The target is a Txe/YoeB family addiction module toxin from Porphyromonas.

Target sequence: MFQILFSQRAESDYDFITKNWSQASVRKVIKLLTEIEQDPRVGTGKPEQLKHYKDKEIWSRRIDKKNRLIYSIDNDEVLVILISMIGHYADK

Starting minibinder sequence: MDYEKMVENLIRFGGAKVEGDKLIIEDPDIDAVVEKRKGPNPIAMIKFNVNGKEKIILLTSKLIKEIAEVKSREELFKIAKNLRKKAAKAAQ

Modelled complex:
Amino acid sequence: MFQILFSQRAESDYDFITKNWSQASVRKVIKLLTEIEQDPRVGTGKPEQLKHYKDKEIWSRRIDKKNRLIYSIDNDEVLVILISMIGHYADK
Amino acid sequence: MDYEKMVENLIRFGGAKVEGDKLIIEDPDIDAVVEKRKGPNPIAMIKFNVNGKEKIILLTSKLIKEIAEVKSREELFKIAKNLRKKAAKAAQ
């Protein structure tokens, strides 16, 4: 089982989501996080590896039309690092 | 519930002090704050101070259950030190 570490941006995004999004949308985010903890490569939200990143295994899951859950996988530490939840990951 | 049992164990075995929504563990080997997060389900975050930087690990149902099932300070410390070690190695 993987543990999930929040980056500063992911924590800020989560706080914004819990304050401003519907309860149904917040439940979907939590469901995605639970699925990632169990298996970060399989689940809902059409998990997709982003192939343009060297030295890191980065994945995307859909939250909705405008928003993606972006995270990296550290297999050695059995750890997922959440990068962002709001918008599409366009920054490096 | 596993969340309430986790809170009891953090107080009993971790020496946590309750401060609002936060459980403060001053033990120098752990040095963490556990904070309940808003959402439709009980979730929490454990925040470590690692070399002056805050590192945040999500406590989902599985990890909450592990902490709820500890029977000694030594068992709690094993979990907490492992989480801290992972957080420290993933410092980005």

All structures and binding outcomes described here are computed predictions rather than measurements.

The first variant makes the binder mutations Ile43Asn and Leu58Met. Ile43, in strand 4, grazes target Tyr14, while Leu58, in strand 5, pairs its backbone with target Ile4 and packs against target Ile4, Phe6 and Leu33. In this model, the pair appears to leave binding no better or worse, so the starting design remains the running best. Asn43 hydrogen-bonds to target Tyr14 and Met58 reproduces the leucine's contacts, suggesting that a flexible hydrophobic chain can fill the same space.

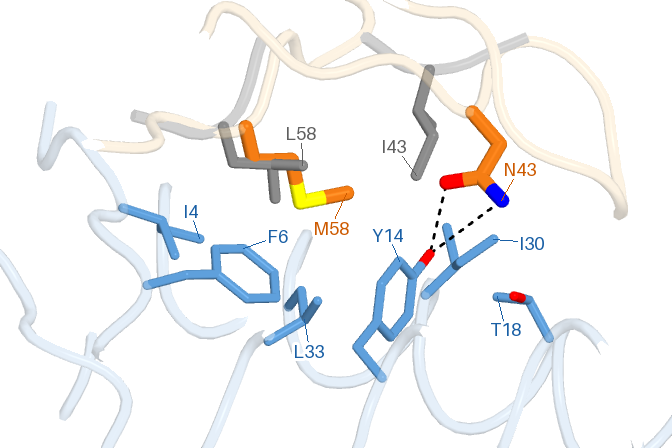
Leu58Met and Ile43Asn near target Ile4, Phe6, Tyr14 and Leu33, with old side chains gray, new ones orange and target residues blue. Dashes in these pictures mark polar contacts in a single prediction; the text follows the consensus of the predictions, so the two can differ.

Lys38Trp replaces a loop lysine that makes a backbone hydrogen bond to target Tyr14, and Ala90Tyr a helix 3 alanine resting on target Ile81. Together they are predicted to leave binding unchanged. Tyr90 spreads over target Leu5, Leu79 and Ile81 and hydrogen-bonds to target Asp74, but Trp38 loses the lysine's bond, so gain and loss may cancel.

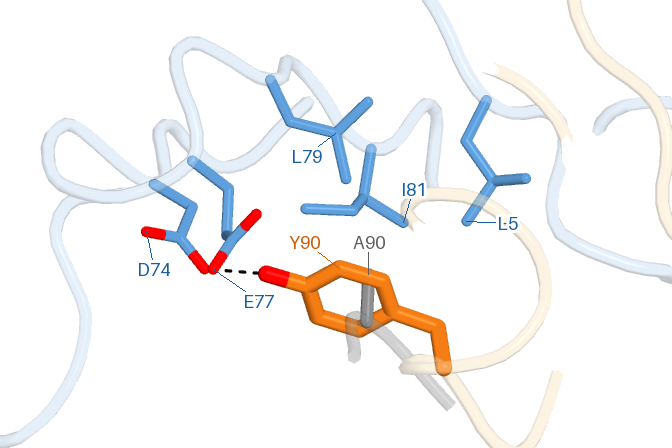
Ala90Tyr with target Leu5, Asp74, Leu79 and Ile81.

Ile56Pro alters a strand 5 residue that pairs its backbone with target Phe6 and lies against target Phe6 and Glu11. This binder is expected to bind more avidly and becomes the running best. Pro56 keeps the packing and backbone bond with target Phe6, necessarily through its carbonyl, and binder Met45 now reaches target Glu11. The ring may hold the strand in a shape suited to pairing.

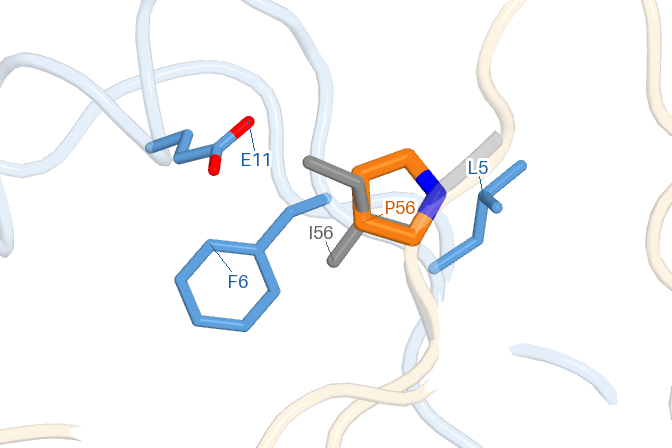
Ile56Pro with target Leu5, Phe6 and Glu11.

Lys38Glu and Leu83Glu replace the loop lysine contacting target Tyr14 and Thr18 and a helix 3 leucine lying against target Gln3. Predicted binding trails the running best by a wide margin. No reliable complex emerges. Added negative charge may be unwelcome on a surface bearing target Glu11, Asp15 and Glu77, though neither mutation is tested alone.

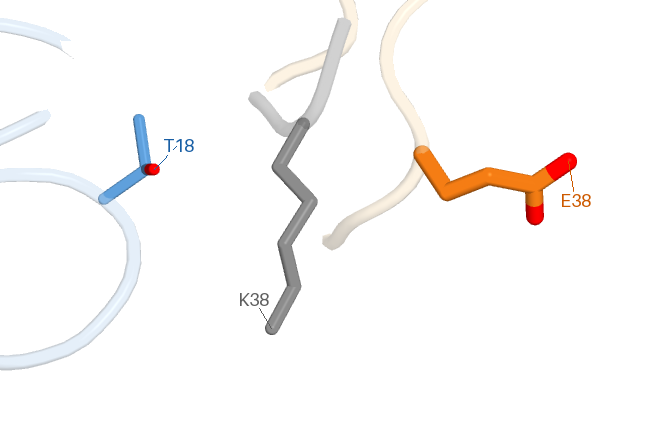
Lys38Glu with target Thr18.

Lys62Ser shortens a helix 2 residue that touches target Met1. It is predicted to preserve affinity and is not retained. Serine makes the same contact, so the lysine's length and charge seem dispensable.

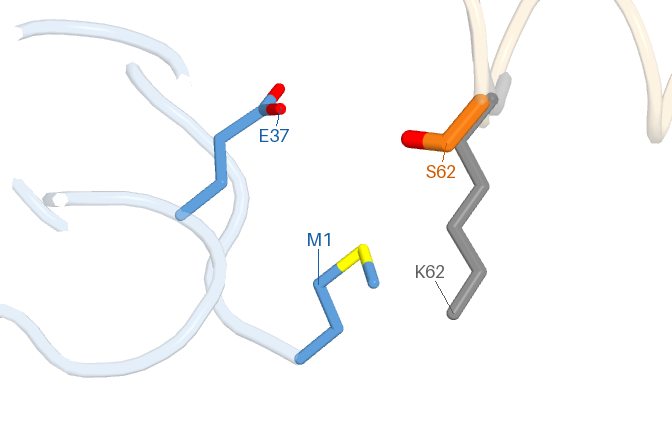
Lys62Ser with target Met1 and Glu37.

Pro56Ser and Leu58Val change the strand 5 residues paired with target Phe6 and Ile4, respectively. In this model, they appear to leave the binder far worse at binding. Both backbone bonds survive and Ser56 hydrogen-bonds to target Glu11, but Val58 falls short of target Leu33. A looser strand, poorer hydrophobic filling or both could be responsible.

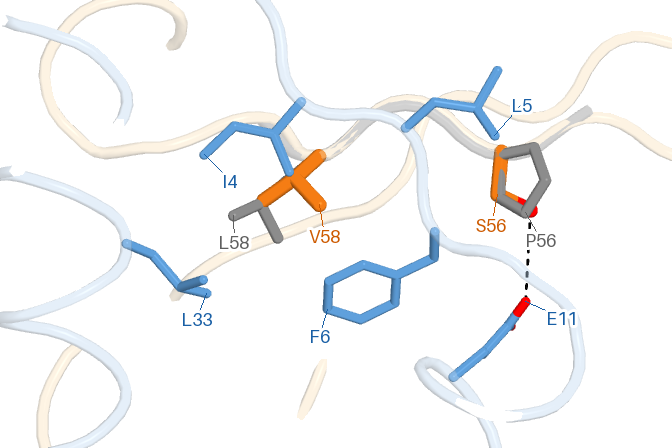
Leu58Val and Pro56Ser with target Ile4, Phe6, Glu11 and Leu33.

Asn41Pro changes a loop residue with no persistent target contact, and Lys55Leu a strand 5 residue that skims target Leu5. The pair is predicted to strengthen binding and is carried forward. Pro41 takes over target Ile30 from binder Pro40, which now meets target Gln23 and Val26, while Leu55 stays peripheral. A better-seated loop is a plausible cause, but the two effects are not separated.

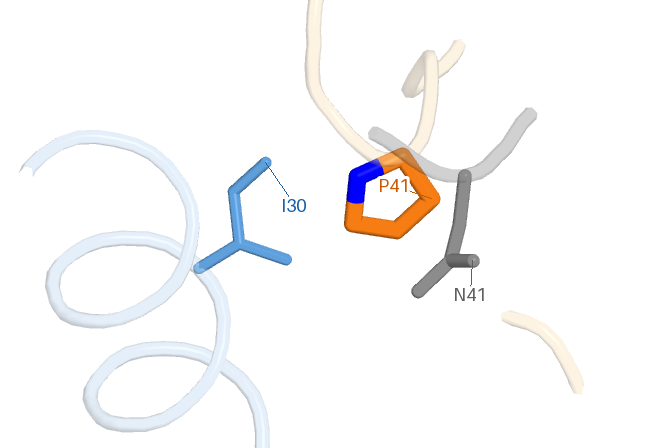
Asn41Pro with target Ile30.

Glu54Leu removes a strand 5 negative charge close to target Glu11. The binder is expected to bind about as avidly as the running best, which stands. Leu54 makes no lasting contact, and any repulsion it relieves is probably small.

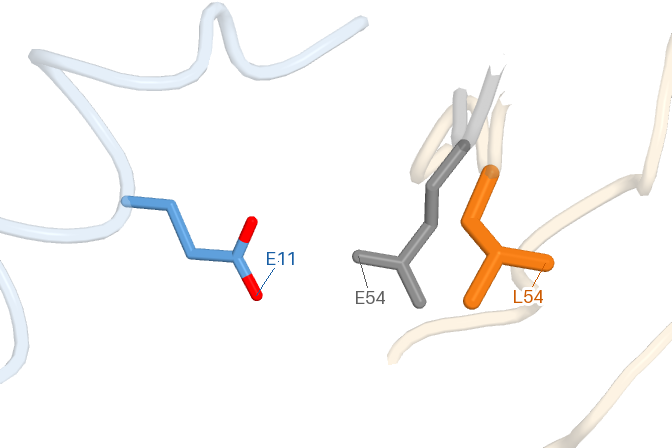
Glu54Leu with target Glu11.

Ala80Leu enlarges a helix 3 residue that has no stable contact with the target. Modelled binding trails that of the running best. Leu80 also stays clear of the target, while binder Ala90 loses target Ile81. The bulk may displace the helix, although the contacts offer no direct explanation.

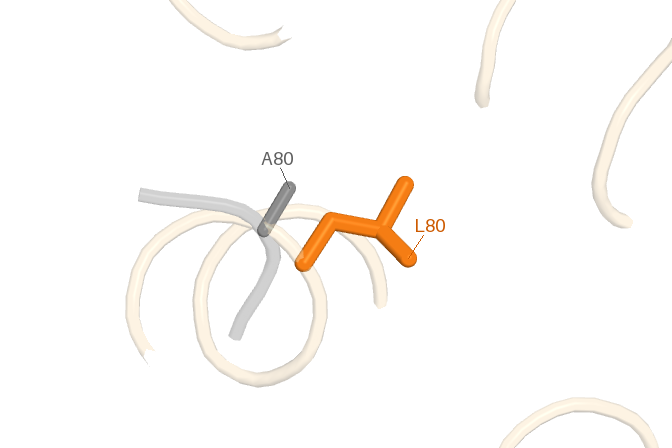
Ala80Leu, with no target residue near enough to draw.

Leu58Ile reshapes the side chain lying against target Ile4, Phe6 and Leu33, while Ala87Asn changes a helix 3 residue that brushes target Leu5. The pair is predicted to reduce affinity sharply. Asn87 remains marginal, and Ile58 keeps its backbone bond but, like valine, misses target Leu33. Branching next to the backbone may suit this site poorly, though both variants carry a second mutation.

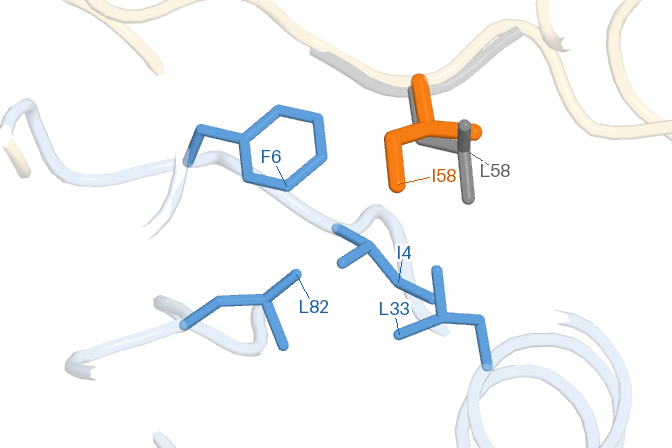
Leu58Ile with target Ile4, Phe6, Leu33 and Leu82.

Lys86Glu reverses the charge of a helix 3 lysine that lies along target Glu77 and hydrogen-bonds to its backbone. In this model, the mutation appears to make binding far worse. The binder can no longer be placed with confidence, probably because glutamate cannot donate that bond and repels the target's acid.

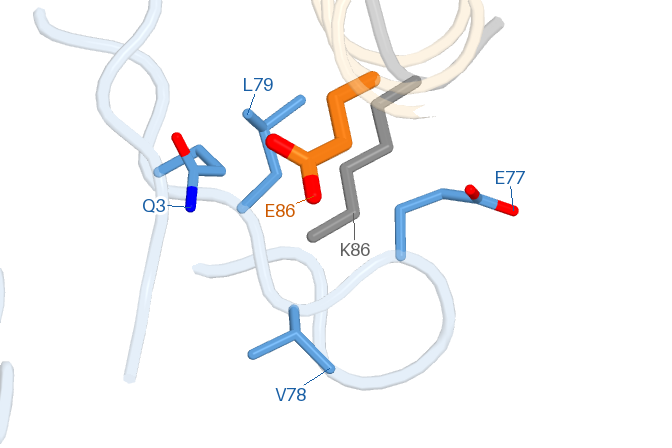
Lys86Glu, overlaid on the earlier pose, with target Gln3, Glu77, Val78 and Leu79.

Arg37Ala truncates a strand 3 arginine that forms salt bridges with target Glu11 and Asp15, and Pro41Ala replaces the loop proline on target Ile30. Together they are predicted to weaken binding. Ala41 keeps its contact, whereas Ala37 only grazes target Tyr14. The lost salt bridges are a likely cause, though a more flexible loop could contribute.

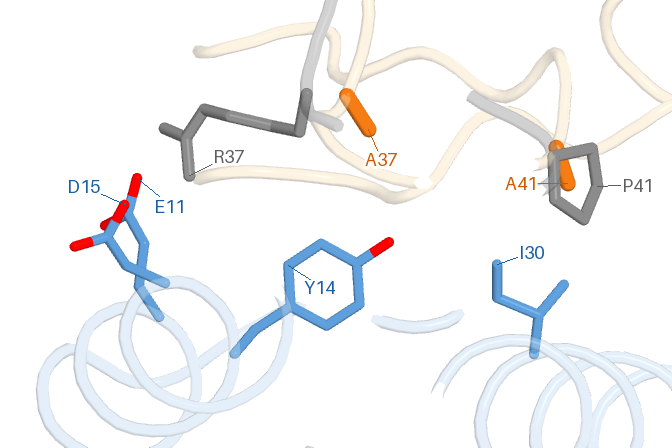
Arg37Ala and Pro41Ala with target Glu11, Tyr14, Asp15 and Ile30.

Ile57Trp enlarges the strand 5 residue resting on target Leu5. The binder is expected to bind much less avidly than the running best. Trp57 instead hydrogen-bonds to target Glu11 and pairs its backbone with target Phe6, normally the partner of binder Pro56, while binder Ala90 loses target Ile81. The bulky indole may push the strand out of register.

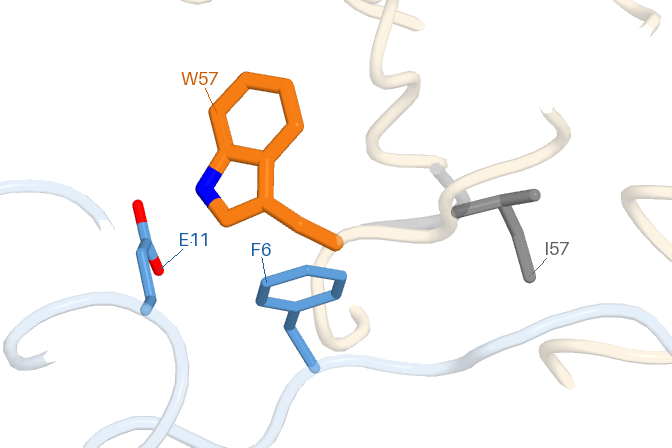
Ile57Trp with target Phe6 and Glu11, the old binder overlaid on the new pose.

Ile43Thr and Met45Leu both lie in strand 4, where the isoleucine touches target Tyr14 and Ile30 and the methionine touches target Phe6. Predicted binding surpasses that of the running best, and both are kept. Thr43 hydrogen-bonds to target Tyr14 while still touching Ile30, and Leu45 lies against target Phe6 and Glu11. Binder Leu58 also gains target Tyr14, although binder Lys38 loses its bond there. Threonine's hydroxyl and methyl seem suited to this partly polar patch, but either mutation could supply the benefit.

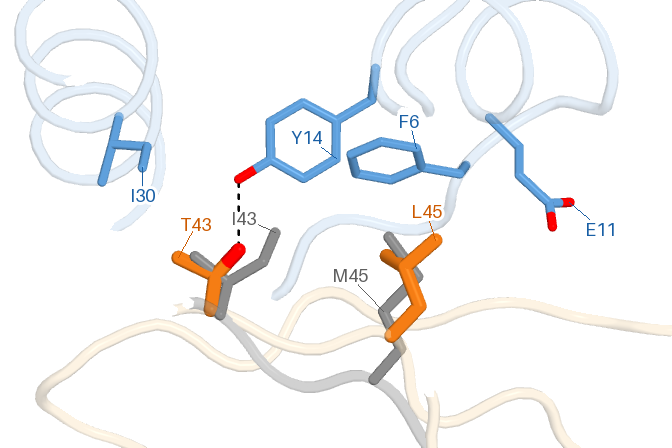
Ile43Thr and Met45Leu with target Phe6, Glu11, Tyr14 and Ile30.

Pro41Asn reverts the loop residue on target Ile30, and Ile57Lys puts a charge at the position covering target Leu5. The pair is predicted to reduce affinity greatly. Lys57 keeps that contact and hydrogen-bonds to target Gln3, but Asn41 scarcely reaches target Ile30 and binder Pro40 loses target Gln23. A loosened loop and a charge beside a hydrophobic residue may both be costly.

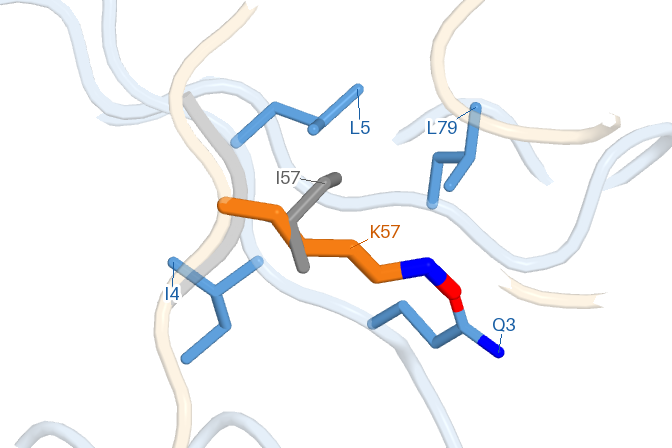
Ile57Lys with target Gln3, Ile4, Leu5 and Leu79.

Gly39Lys changes a loop glycine that skims target Val26 and Ile30, and Pro56Tyr replaces the proline paired with target Phe6. In this model, they appear to leave the binder much worse at binding. Lys39 reaches target Thr18, Trp21, Gln23 and Val26, and Tyr56 adds packing against target Glu11, whose salt bridge to binder Lys47 disappears. Losing that bridge, or the backbone preferences of glycine and proline, may outweigh the new contacts.

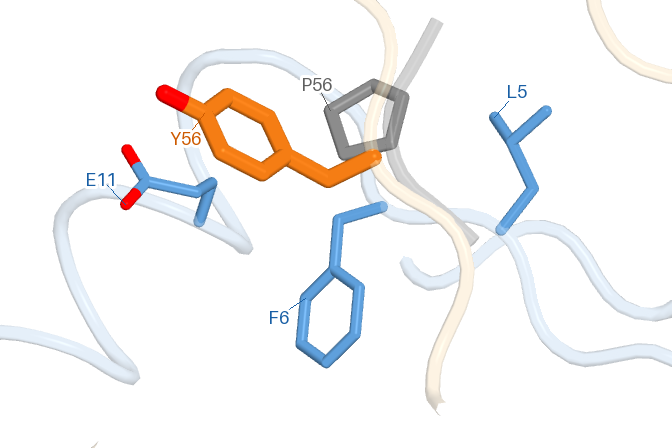
Pro56Tyr with target Leu5, Phe6 and Glu11.

Pro56Ala and Leu58Pro alter the residues whose backbones pair with target Phe6 and Ile4. They are predicted to weaken binding severely. The binder shifts, Ala56 keeps only its backbone bond, and Pro58 loses both the bond to target Ile4 and the packing against target Tyr14 and Leu33. Proline lacks an amide hydrogen, which pairing at position 58 probably requires.

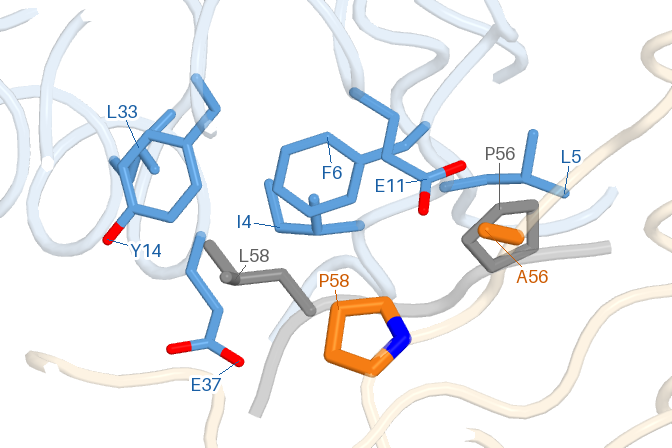
Leu58Pro and Pro56Ala with target Ile4, Phe6, Tyr14 and Leu33.

Pro40Ile changes a loop residue lying on target Gln23 and Arg27, and Ser61Pro a helix 2 residue with no sustained target contact. The binder is expected to bind about as avidly as the running best, and neither is kept. Ile40 retains only target Gln23, while Pro61 gains target Ile30 as binder Pro41 loses it, which suggests an even exchange.

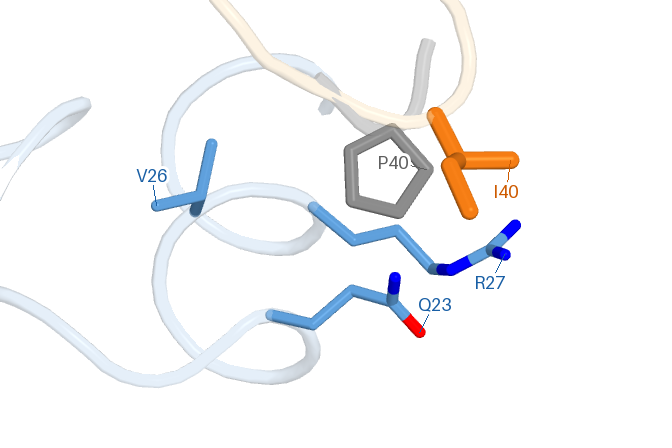
Pro40Ile with target Gln23, Val26 and Arg27.

Leu58Pro, on its own, replaces the leucine that pairs with target Ile4 and also packs against target Phe6, Tyr14 and Leu33. Computed binding falls far behind that of the running best. No dependable pose is found. This mutation alone is thus enough for a large predicted loss, probably by disrupting strand pairing and hydrophobic filling together.

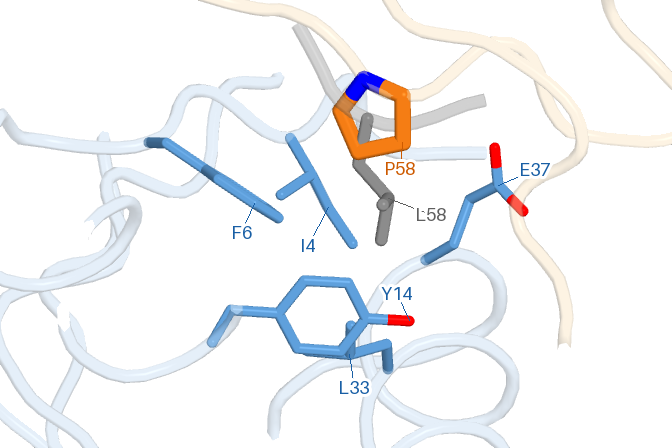
Leu58Pro with target Ile4, Phe6, Tyr14, Leu33 and Glu37.

The best design overall carries Asn41Pro, Ile43Thr, Met45Leu, Lys55Leu and Ile56Pro. Its interface is modelled with confidence, and it is predicted to bind far better than the starting design.

Final sequence: MDYEKMVENLIRFGGAKVEGDKLIIEDPDIDAVVEKRKGPPPTALIKFNVNGKELPILLTSKLIKEIAEVKSREELFKIAKNLRKKAAKAAQ

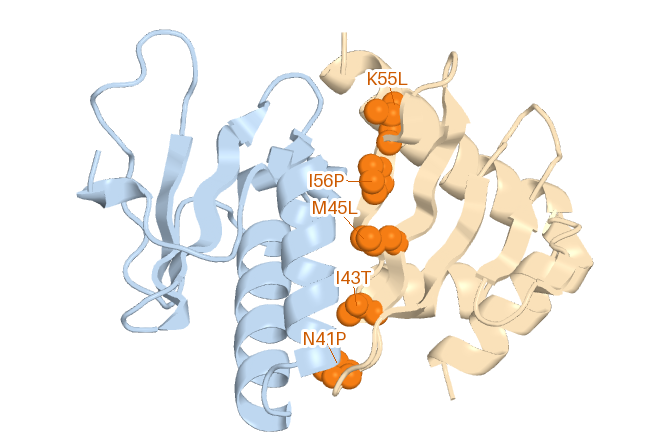
The final complex, with the target pale blue, the binder pale orange and side chains that differ from the start as orange spheres.

The predictions favor a binder whose strand 5 pairs with the backbone of target Ile4 and Phe6. Proline is the best residue tried at binder position 56. Position 58 appears to need an amide hydrogen and a hydrophobic side chain that reaches target Leu33, as leucine and methionine do. Between them, a moderately sized hydrophobic residue such as Ile57 suits target Leu5.

Around this core, the favored designs place binder Pro41 on target Ile30, Thr43 beside target Tyr14 and Leu45 on target Phe6, although each arrives as part of a pair. They also keep positive residues opposite the target's acids: Lys86 at target Glu77 and, less certainly, Arg37 at target Asp15 and Lys47 at target Glu11.

The predictions argue against proline at binder position 58, tryptophan at 57, glutamate at 86 and leucine at 80. Paired mutations also cast doubt on valine or isoleucine at 58, lysine at 57, acids at 38 and 83, and replacing Pro56. Added contacts alone do not ensure better predicted binding, which seems to depend more on preserving strand pairing, hydrophobic fit and complementary charge.